Scientist: The binder covers a surface of strands, loops and helices on a multi-ubiquitin domain-containing protein from Bacillota, where acidic side chains mix with tyrosines and aliphatic residues.

The target is: MNDHVKETRYYVNGEPYDAMRHKLTVREILEIAGLTPVEDYRLIRENGNKEFTDYNEEVPISKNESFMALYKGVTPTSWR

The starting antibody Fv is: VH: QVQLQQSDAELVKPGASVKISCKASGYTFTNSFMHWAKQKPEQGLEWIGYIIPSSGSTKYNEKFKGKATLTADKSSSTAYMQLNSLTSEDSAVYFCKRVFYRHWGQGTTLTVSS VL: DIQMTQSPASLSVSVGETVTITCRASENVGLALAWYQQKQGKSPQLLVYAIQLAADGVPSRFSGSGSGTQYSLKINSLQSEDFGSYYCQHGGNGPLTFGGGTRLEIK

Structure prediction before any mutation:
């Protein structure tokens, strides 16, 4: 018998991950996906297009939840 | 399913240039960084640099500045690495790799032989 | 820049033994640490990500752990198919930083 049970599959940019807890912080979601430094990314729950702006916020993980991590870095575009 | 399909092995003479391709499929090419790494026979992995396909922005390991040039073609979902002024020290397998852990190209063997 | 120091560089061991490979980071890397297995002539294959999470299809004899700046890959009851090279990796939008590798050979 397996000593642990994977509870909830979720996705970041289409890539599958398994959550062992009902909630993960925004920071954890990004770090688990290897998207560091986490401050370079915006995290969006695709269902409802909710953006999470607080990296310490606890995010409920629903079965097959899909997230989009968007790189915040901008190509230099002069307004000048 | 994600695939990174690299161009075929190359045998070239010293002083030449080569351009290695990495065609991406199974995901949106512009949603993640593409990295390149070098591995000499029976040696470790050495990071060359990355390209951000959406903007074309690059970052290089200092060791490879002037040696490697990274580009991307969004219309063909293909990343490229050009290696210039080849010497025997450039003989290696070269990998493209998505920022996400699972996805490596199959590798392109470059042999520089006089 | 983060430095990854992997040890040992090589091991000669028998089938059935337990092996531990370590990586030390020059600073805390959070959860962004992975382990790869590489067979001769192949690309690296993901074993463990986020320090301790097994990739799909990876046998339970492989386990990762880490505390502070020290990370380990453990292989319990080594099998003949486990011989090859192993690498730790840290990176994302910055330089991919690889440990120097561990070559695991049959004794």
């Amino acid at each position: 018998m397996n000593d642990h049970v994977k509870e909830t599959r979720y996705y970041v940019n289409g890539e599958p991950y398994d959550a062992m807890r009902h909630k993960l912080t925004v920071r954890e979601i990004l770090e688990i996906a290897g998207l560091t430094p986490v401050e370079d990314y915006r995290l969006i729950r695709e269902n409802g297009n909710k953006e999470f702006t607080d990296y310490n916020e606890e995010v409920p993980i629903s079965k097959n939840e899909s997230f989009m991590a968007l790189y915040k870095g901008v190509t230099p575009t002069s307004w000048r | 399913q994600v695939q990174l399909q690299q161009s075929d092995a190359e045998l070239v003479k010293p002083g030449a240039s080569v351009k290695i391709s990495c065609k991406a499929s199974g995901y949106t090419f512009t949603n993640s960084f593409m990295h390149w790494a070098k591995q000499k026979p029976e040696q470790g992995l050495e990071w060359i640099g990355y390209i951000i396909p959406s903007s074309g922005s690059t970052k290089y390991n200092e060791k490879f500045k002037g040696k490697a040039t990274l580009t991307a073609d969004k219309s063909s979902s293909t990343a490229y690495m050009q290696l210039n002024s080849l010497t025997s020290e450039d003989s290696a397998v070269y990998f493209c790799k998505r920022v996400f852990y699972r996805h490596w190209g199959q590798g392109t063997t470059l042999t520089v032989s006089s | 820049d983060i430095q990854m120091t992997q040890s040992p560089a090589s091991l000669s061991v028998s089938v059935g033994e337990t092996v531990t490979i370590t990586c030390r980071a020059s600073e805390n890397v959070g959860l962004a640490l992975a382990w790869y297995q590489q067979k001769q002539g192949k690309s690296p294959q993901l074993l463990v990500y986020a320090i301790q999470l097994a990739a799909d299809g990876v046998p339970s004899r492989f386990s990762g752990s880490g505390s502070g700046t020290q990370y380990s890959l453990k292989i319990n009851s080594l099998q003949s198919e486990d011989f090859g090279s192993y690498y730790c990796q840290h990176g994302g939008n910055g330089p991919l930083t690889f440990g120097g590798g561990t070559r695991l050979e049959i004794k």

Colleague: All structures and binding outcomes here are computed predictions, not measurements. Numbering runs sequentially along each chain. Binder residues carry VH or VL, and unprefixed residues are the target's.

Scientist: Beginning from that design, what does VL Y49R/N93E do?

Colleague: It brings a large predicted loss. Framework residue VL Y49 originally rests against Y17 and I32, while VL N93 in CDR-L3 hydrogen-bonds to D40, Y41 and the T36 backbone. The variant cannot be placed reliably, so its contacts are unknown.

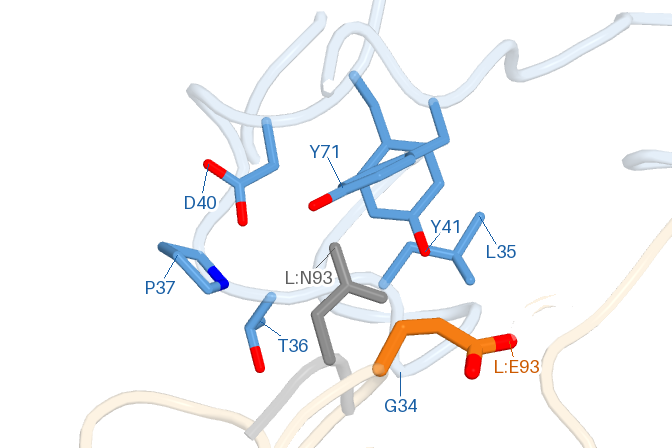
VL N93E, overlaid on the earlier pose near T36, D40 and Y41, with the old side chain gray, the new orange and target residues blue. Dashes in these pictures mark polar contacts in a single prediction; the text goes by what most predictions agree on, which may be fewer bonds.

Scientist: And VH F100S with VL L31R?

Colleague: That is expected to be a much weaker binder. VH F100 in CDR-H3 lies against N13, E15 and L35, and VL L31 in CDR-L1 against E28 and E31. With both hydrophobic side chains replaced, no dependable pose emerges.

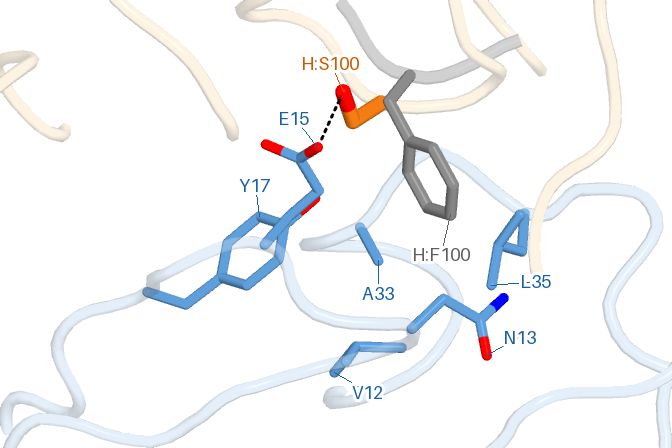
VH F100S near N13, E15 and L35.

Scientist: What about VL L31H/G92S?

Colleague: It is predicted to diminish binding sharply. The leucine goes again, and VL G92 in CDR-L3, which grazes G34 and T36, acquires a side chain. The resulting arrangement is too uncertain to interpret.

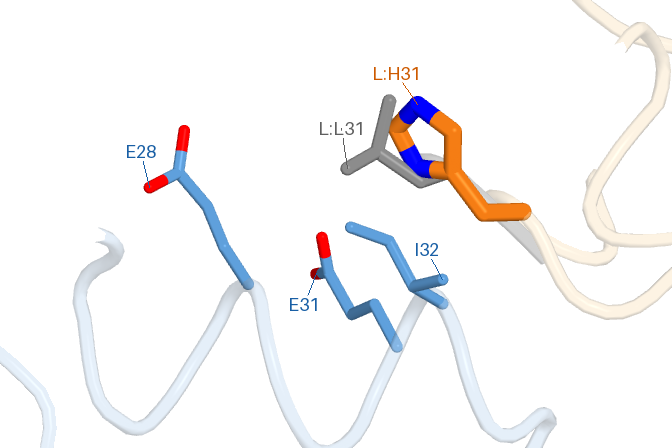
VL L31H beside E28, E31 and I32.

Scientist: How does VL G92T/N93L fare?

Colleague: The predicted loss is large, and the pose is unresolved. Leucine cannot make asparagine's side-chain hydrogen bonds to D40 and Y41, and threonine may restrict the loop.

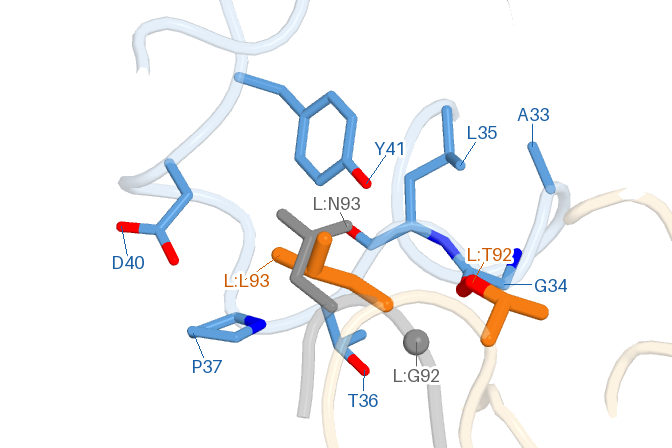
VL G92T/N93L near T36, D40 and Y41.

Scientist: What happens with VH R98Y/R102Q, in CDR-H3?

Colleague: It is expected to be a weaker binder. VH R98's salt bridge to E15 gives way to a glancing tyrosine contact, while VH position 102 stays peripheral. VH N31 in CDR-H1 also loses its backbone hydrogen bond to N13.

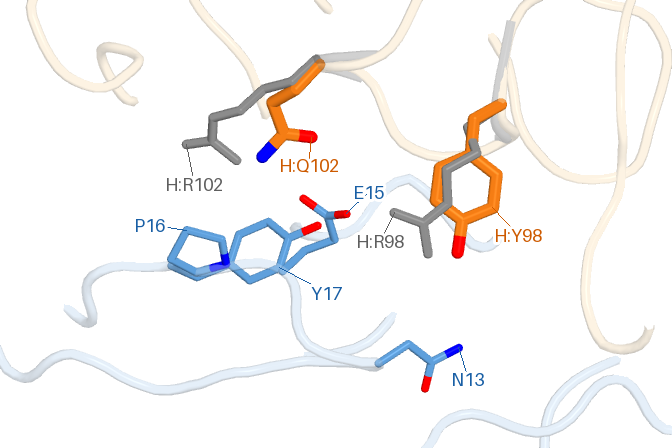
VH R98Y/R102Q near E15, P16 and Y17.

Scientist: And VL L31N/D56K?

Colleague: A large loss is predicted, with no trustworthy pose. VL D56 in CDR-L2 forms a salt bridge with R9, though it sits near acidic D18. Lysine might repel R9, but its effect cannot be separated from losing VL L31.

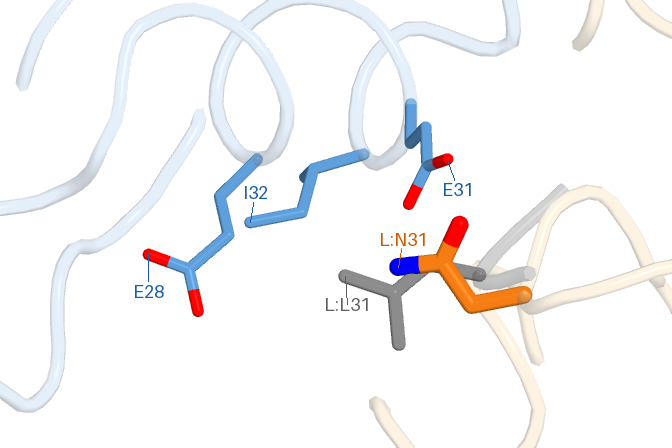
VL L31N, overlaid on the earlier pose beside E28, E31 and I32.

Scientist: What comes of VH F100H/R102M?

Colleague: The pair is predicted to diminish binding greatly. Histidine keeps phenylalanine's neighbors and adds a hydrogen bond to N13, and methionine settles against P16. VH N31 loses its bond to N13, but the contacts hardly explain so large a drop.

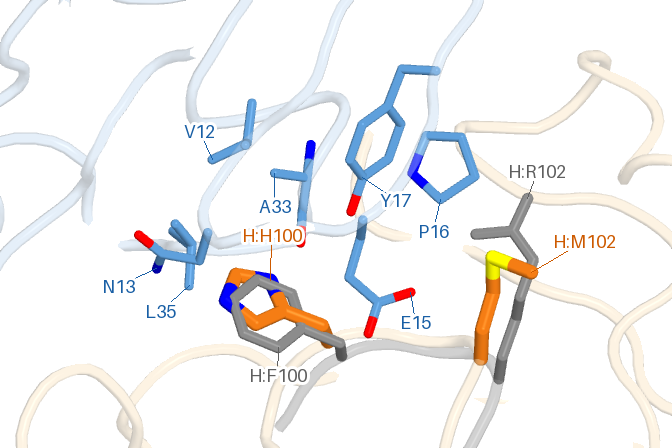
VH F100H/R102M near N13, E15, P16 and L35.

Scientist: How about VH Y101H with VL G30K?

Colleague: A much weaker binder is expected. VH Y101 in CDR-H3 covers A33 and G34 and hydrogen-bonds to the G34 backbone, whereas the smaller histidine only skims them. The CDR-L1 lysine's closer contact with E31 apparently cannot compensate.

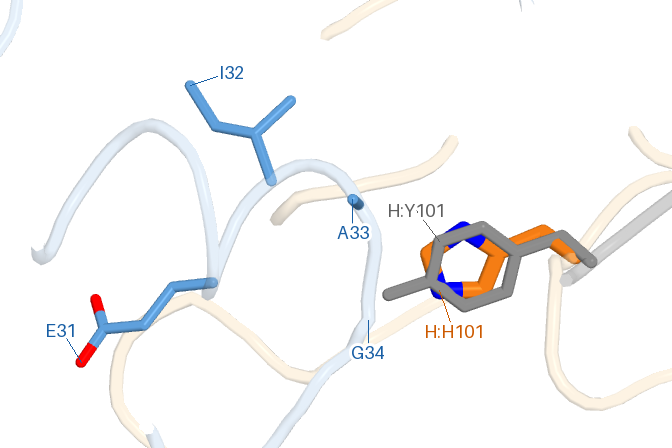
VH Y101H beside I32, A33 and G34.

Scientist: This round pairs VH F100H with VL N93D. What follows?

Colleague: A predicted loss. Aspartate keeps the backbone bond to T36 but drops the bonds to D40 and Y41, and its charge probably repels D40. Histidine again bonds to N13 as VH N31 lets go.

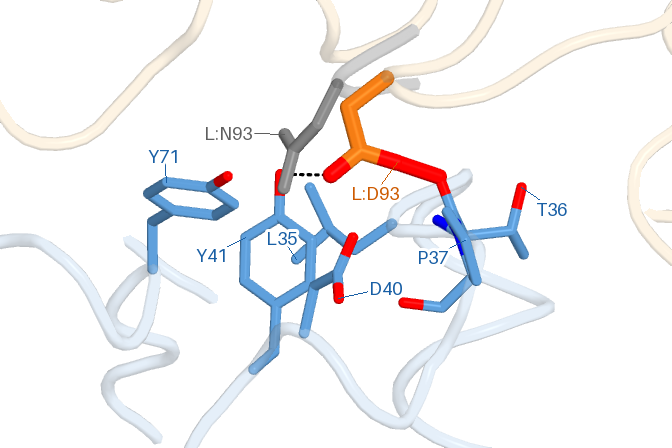
VL N93D near T36, D40 and Y41.

Scientist: And VH S57H with VL L31R?

Colleague: That is predicted to diminish binding severely, leaving the pose uncertain. VH S57 in CDR-H2 only brushes T75 beforehand. Arginine might seem suited to E28 and E31, yet every replacement of VL L31 accompanies a large loss, suggesting that leucine's packing matters.

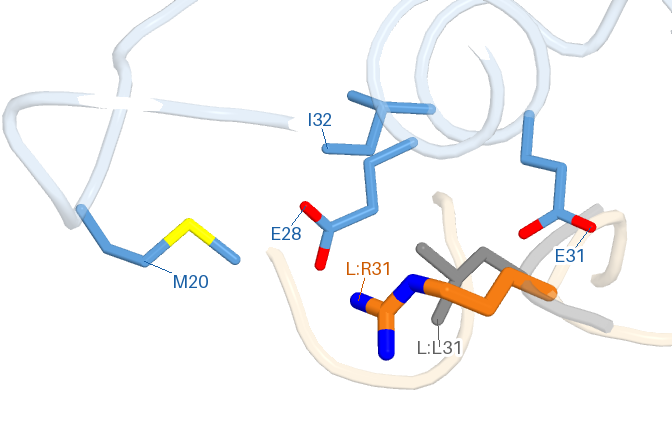
VL L31R near E28, E31 and I32.

Scientist: What does VH I52T/Y101L give?

Colleague: It is expected to be a weaker binder. In CDR-H2, the smaller threonine gives up most of isoleucine's contact with Y71. Leucine keeps A33 but lacks tyrosine's hydroxyl for bonding to G34. The starting design remains the running best.

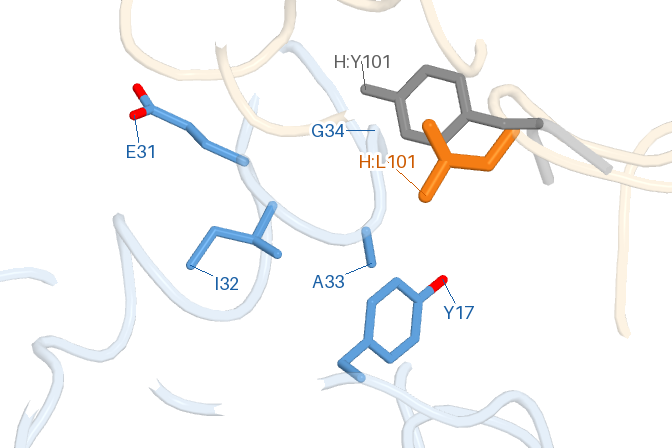
VH Y101L near Y17, A33 and G34.

Scientist: How about VL A32T/G91N?

Colleague: That is a predicted gain, and it becomes the running best. Where glycine scarcely reaches the target, VL N91 in CDR-L3 hydrogen-bonds to the G34 backbone and, through its own backbone, to T36. VL position 32 in CDR-L1 shifts its contact from T36 to E31, and VH Y101 gains a bond to the E31 backbone. Together these seem to outweigh losing VH H103's contacts with E15 and VL N93's backbone bond to T36.

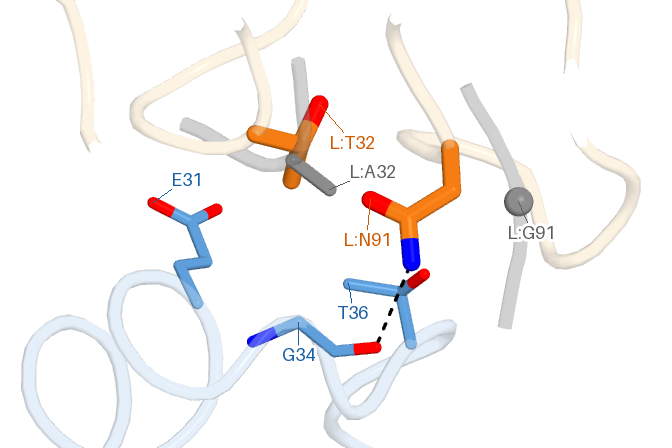
VL A32T/G91N beside E31, G34 and T36.

Scientist: On that design, what does VH F100G with VL L53M do?

Colleague: It is predicted to boost binding, and both replacements carry forward. The ring's contacts with N13, E15, A33 and L35 give way to a backbone-to-backbone bond with G34. In CDR-L2, methionine keeps M20 and adds D18. VH N31 now touches L70 and bonds to the A69 and Y71 backbones, although VH R98's salt bridge and VL L31's bond to E31 disappear. Removing the ring may let the binder settle differently.

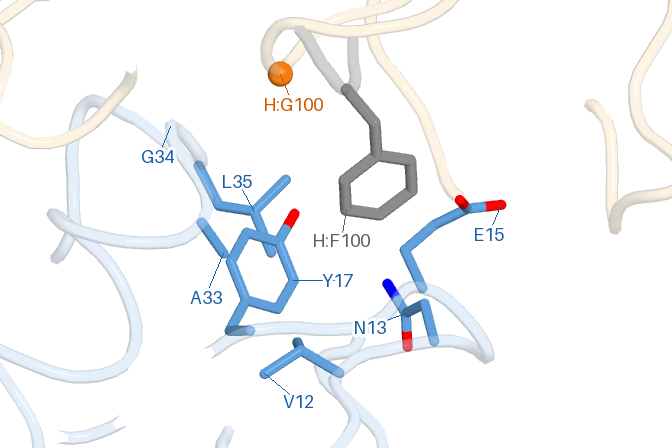
VH F100G near N13, E15, G34 and L35.

Scientist: And VL D56L/G94F?

Colleague: A loss is predicted. Leucine trades the R9 salt bridge for contact with P16, and phenylalanine in CDR-L3 meets P37, which glycine only grazes. VH N31 loses its bonds to A69 and Y71, so the added packing seems a poor exchange.

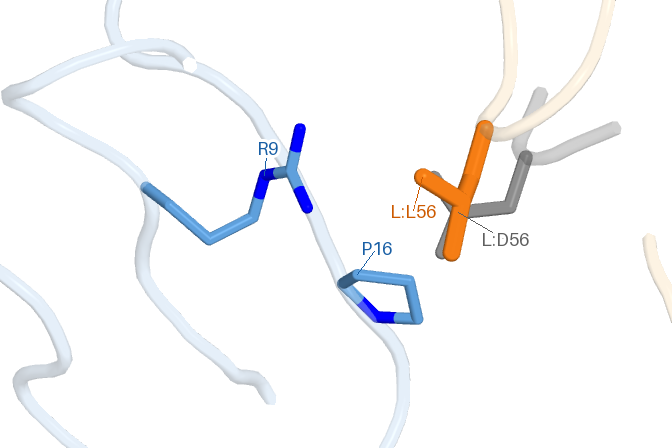
VL D56L beside R9 and P16.

Scientist: What about VH G100A with VL G94Y?

Colleague: It is expected to be a much weaker binder. Alanine loses glycine's bond to G34, and VH N31 loses its hold on A69, L70 and Y71. Tyrosine bonds to the T36 backbone and VH R98's salt bridge returns, but that is not enough. Even a methyl may obstruct this close approach, though the tyrosine could share the blame.

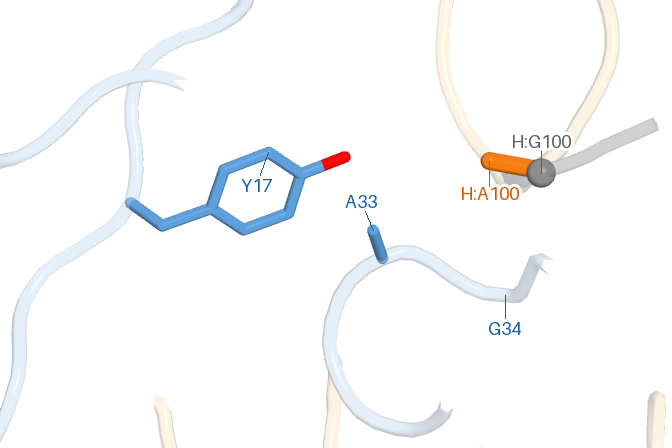
VH G100A near Y17, A33 and G34.

Scientist: How does VH F33S/V99E fare?

Colleague: It is predicted to diminish binding. VH F33 in CDR-H1 leans on P37 and Y71, while serine makes no lasting contact. In CDR-H3, glutamate keeps valine's contact with L35 and bonds to Y41, but VH N31 and VH Y101 lose bonds to the target backbone.

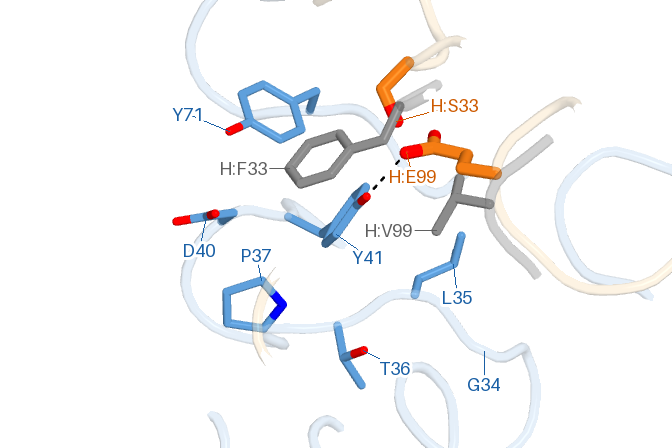
VH F33S/V99E near L35, P37, Y41 and Y71.

Scientist: And VH S54A/Y101L?

Colleague: It is expected to be a stronger binder and becomes the running best. In CDR-H2, alanine nestles against Y71, which serine only brushes. Leucine gives up the bond to E31 but covers Y17, A33 and G34. VH F33 adds a backbone bond to Y41, and VH N31 swaps its bonds for a backbone-to-backbone one with Y71. Since VH Y101L accompanies a loss earlier, the difference probably lies in its partner replacement or the changed surroundings.

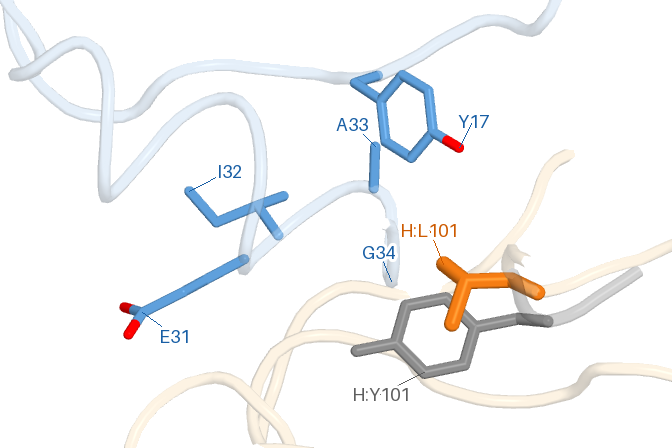
VH Y101L among Y17, I32, A33 and G34.

Scientist: Which design is best overall?

Colleague: The one carrying VH S54A/F100G/Y101L and VL A32T/L53M/G91N, a large predicted gain over the start with a confidently modelled interface. The replacements arrive in pairs, so none earns sole credit.

Its sequence is: VH: QVQLQQSDAELVKPGASVKISCKASGYTFTNSFMHWAKQKPEQGLEWIGYIIPASGSTKYNEKFKGKATLTADKSSSTAYMQLNSLTSEDSAVYFCKRVGLRHWGQGTTLTVSS VL: DIQMTQSPASLSVSVGETVTITCRASENVGLTLAWYQQKQGKSPQLLVYAIQMAADGVPSRFSGSGSGTQYSLKINSLQSEDFGSYYCQHNGNGPLTFGGGTRLEIK

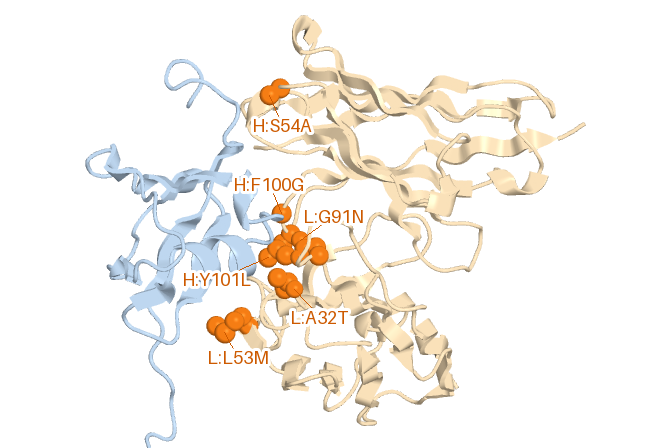
The final complex, with the target pale blue, the binder pale orange and side chains that differ from the start as orange spheres.

Scientist: So what does this target want from a binder?

Colleague: The predictions favor hydrogen bonds to the loop from G34 to T36, made by glycine at VH 100 and asparagine at VL 91, with hydrophobic packing on either side. On one side, VH F33, VH I52 and VH A54 surround Y71, and VH V99 meets L35 and Y41. On the other, VH L101 and VL Y49 cover Y17, VL L31 meets E28 and I32, and VL M53 reaches M20. Complementary charges complete the site, with VL D56 facing R9 and VH R102 facing E15.

With the caution that every round changes two residues, the predictions favor avoiding polar or charged side chains at VL 31, acids or leucine at VL 93, aromatics at VL 94, small polar residues at VH 33 and VH 52, and even alanine at VH 100 once its backbone bonds to G34.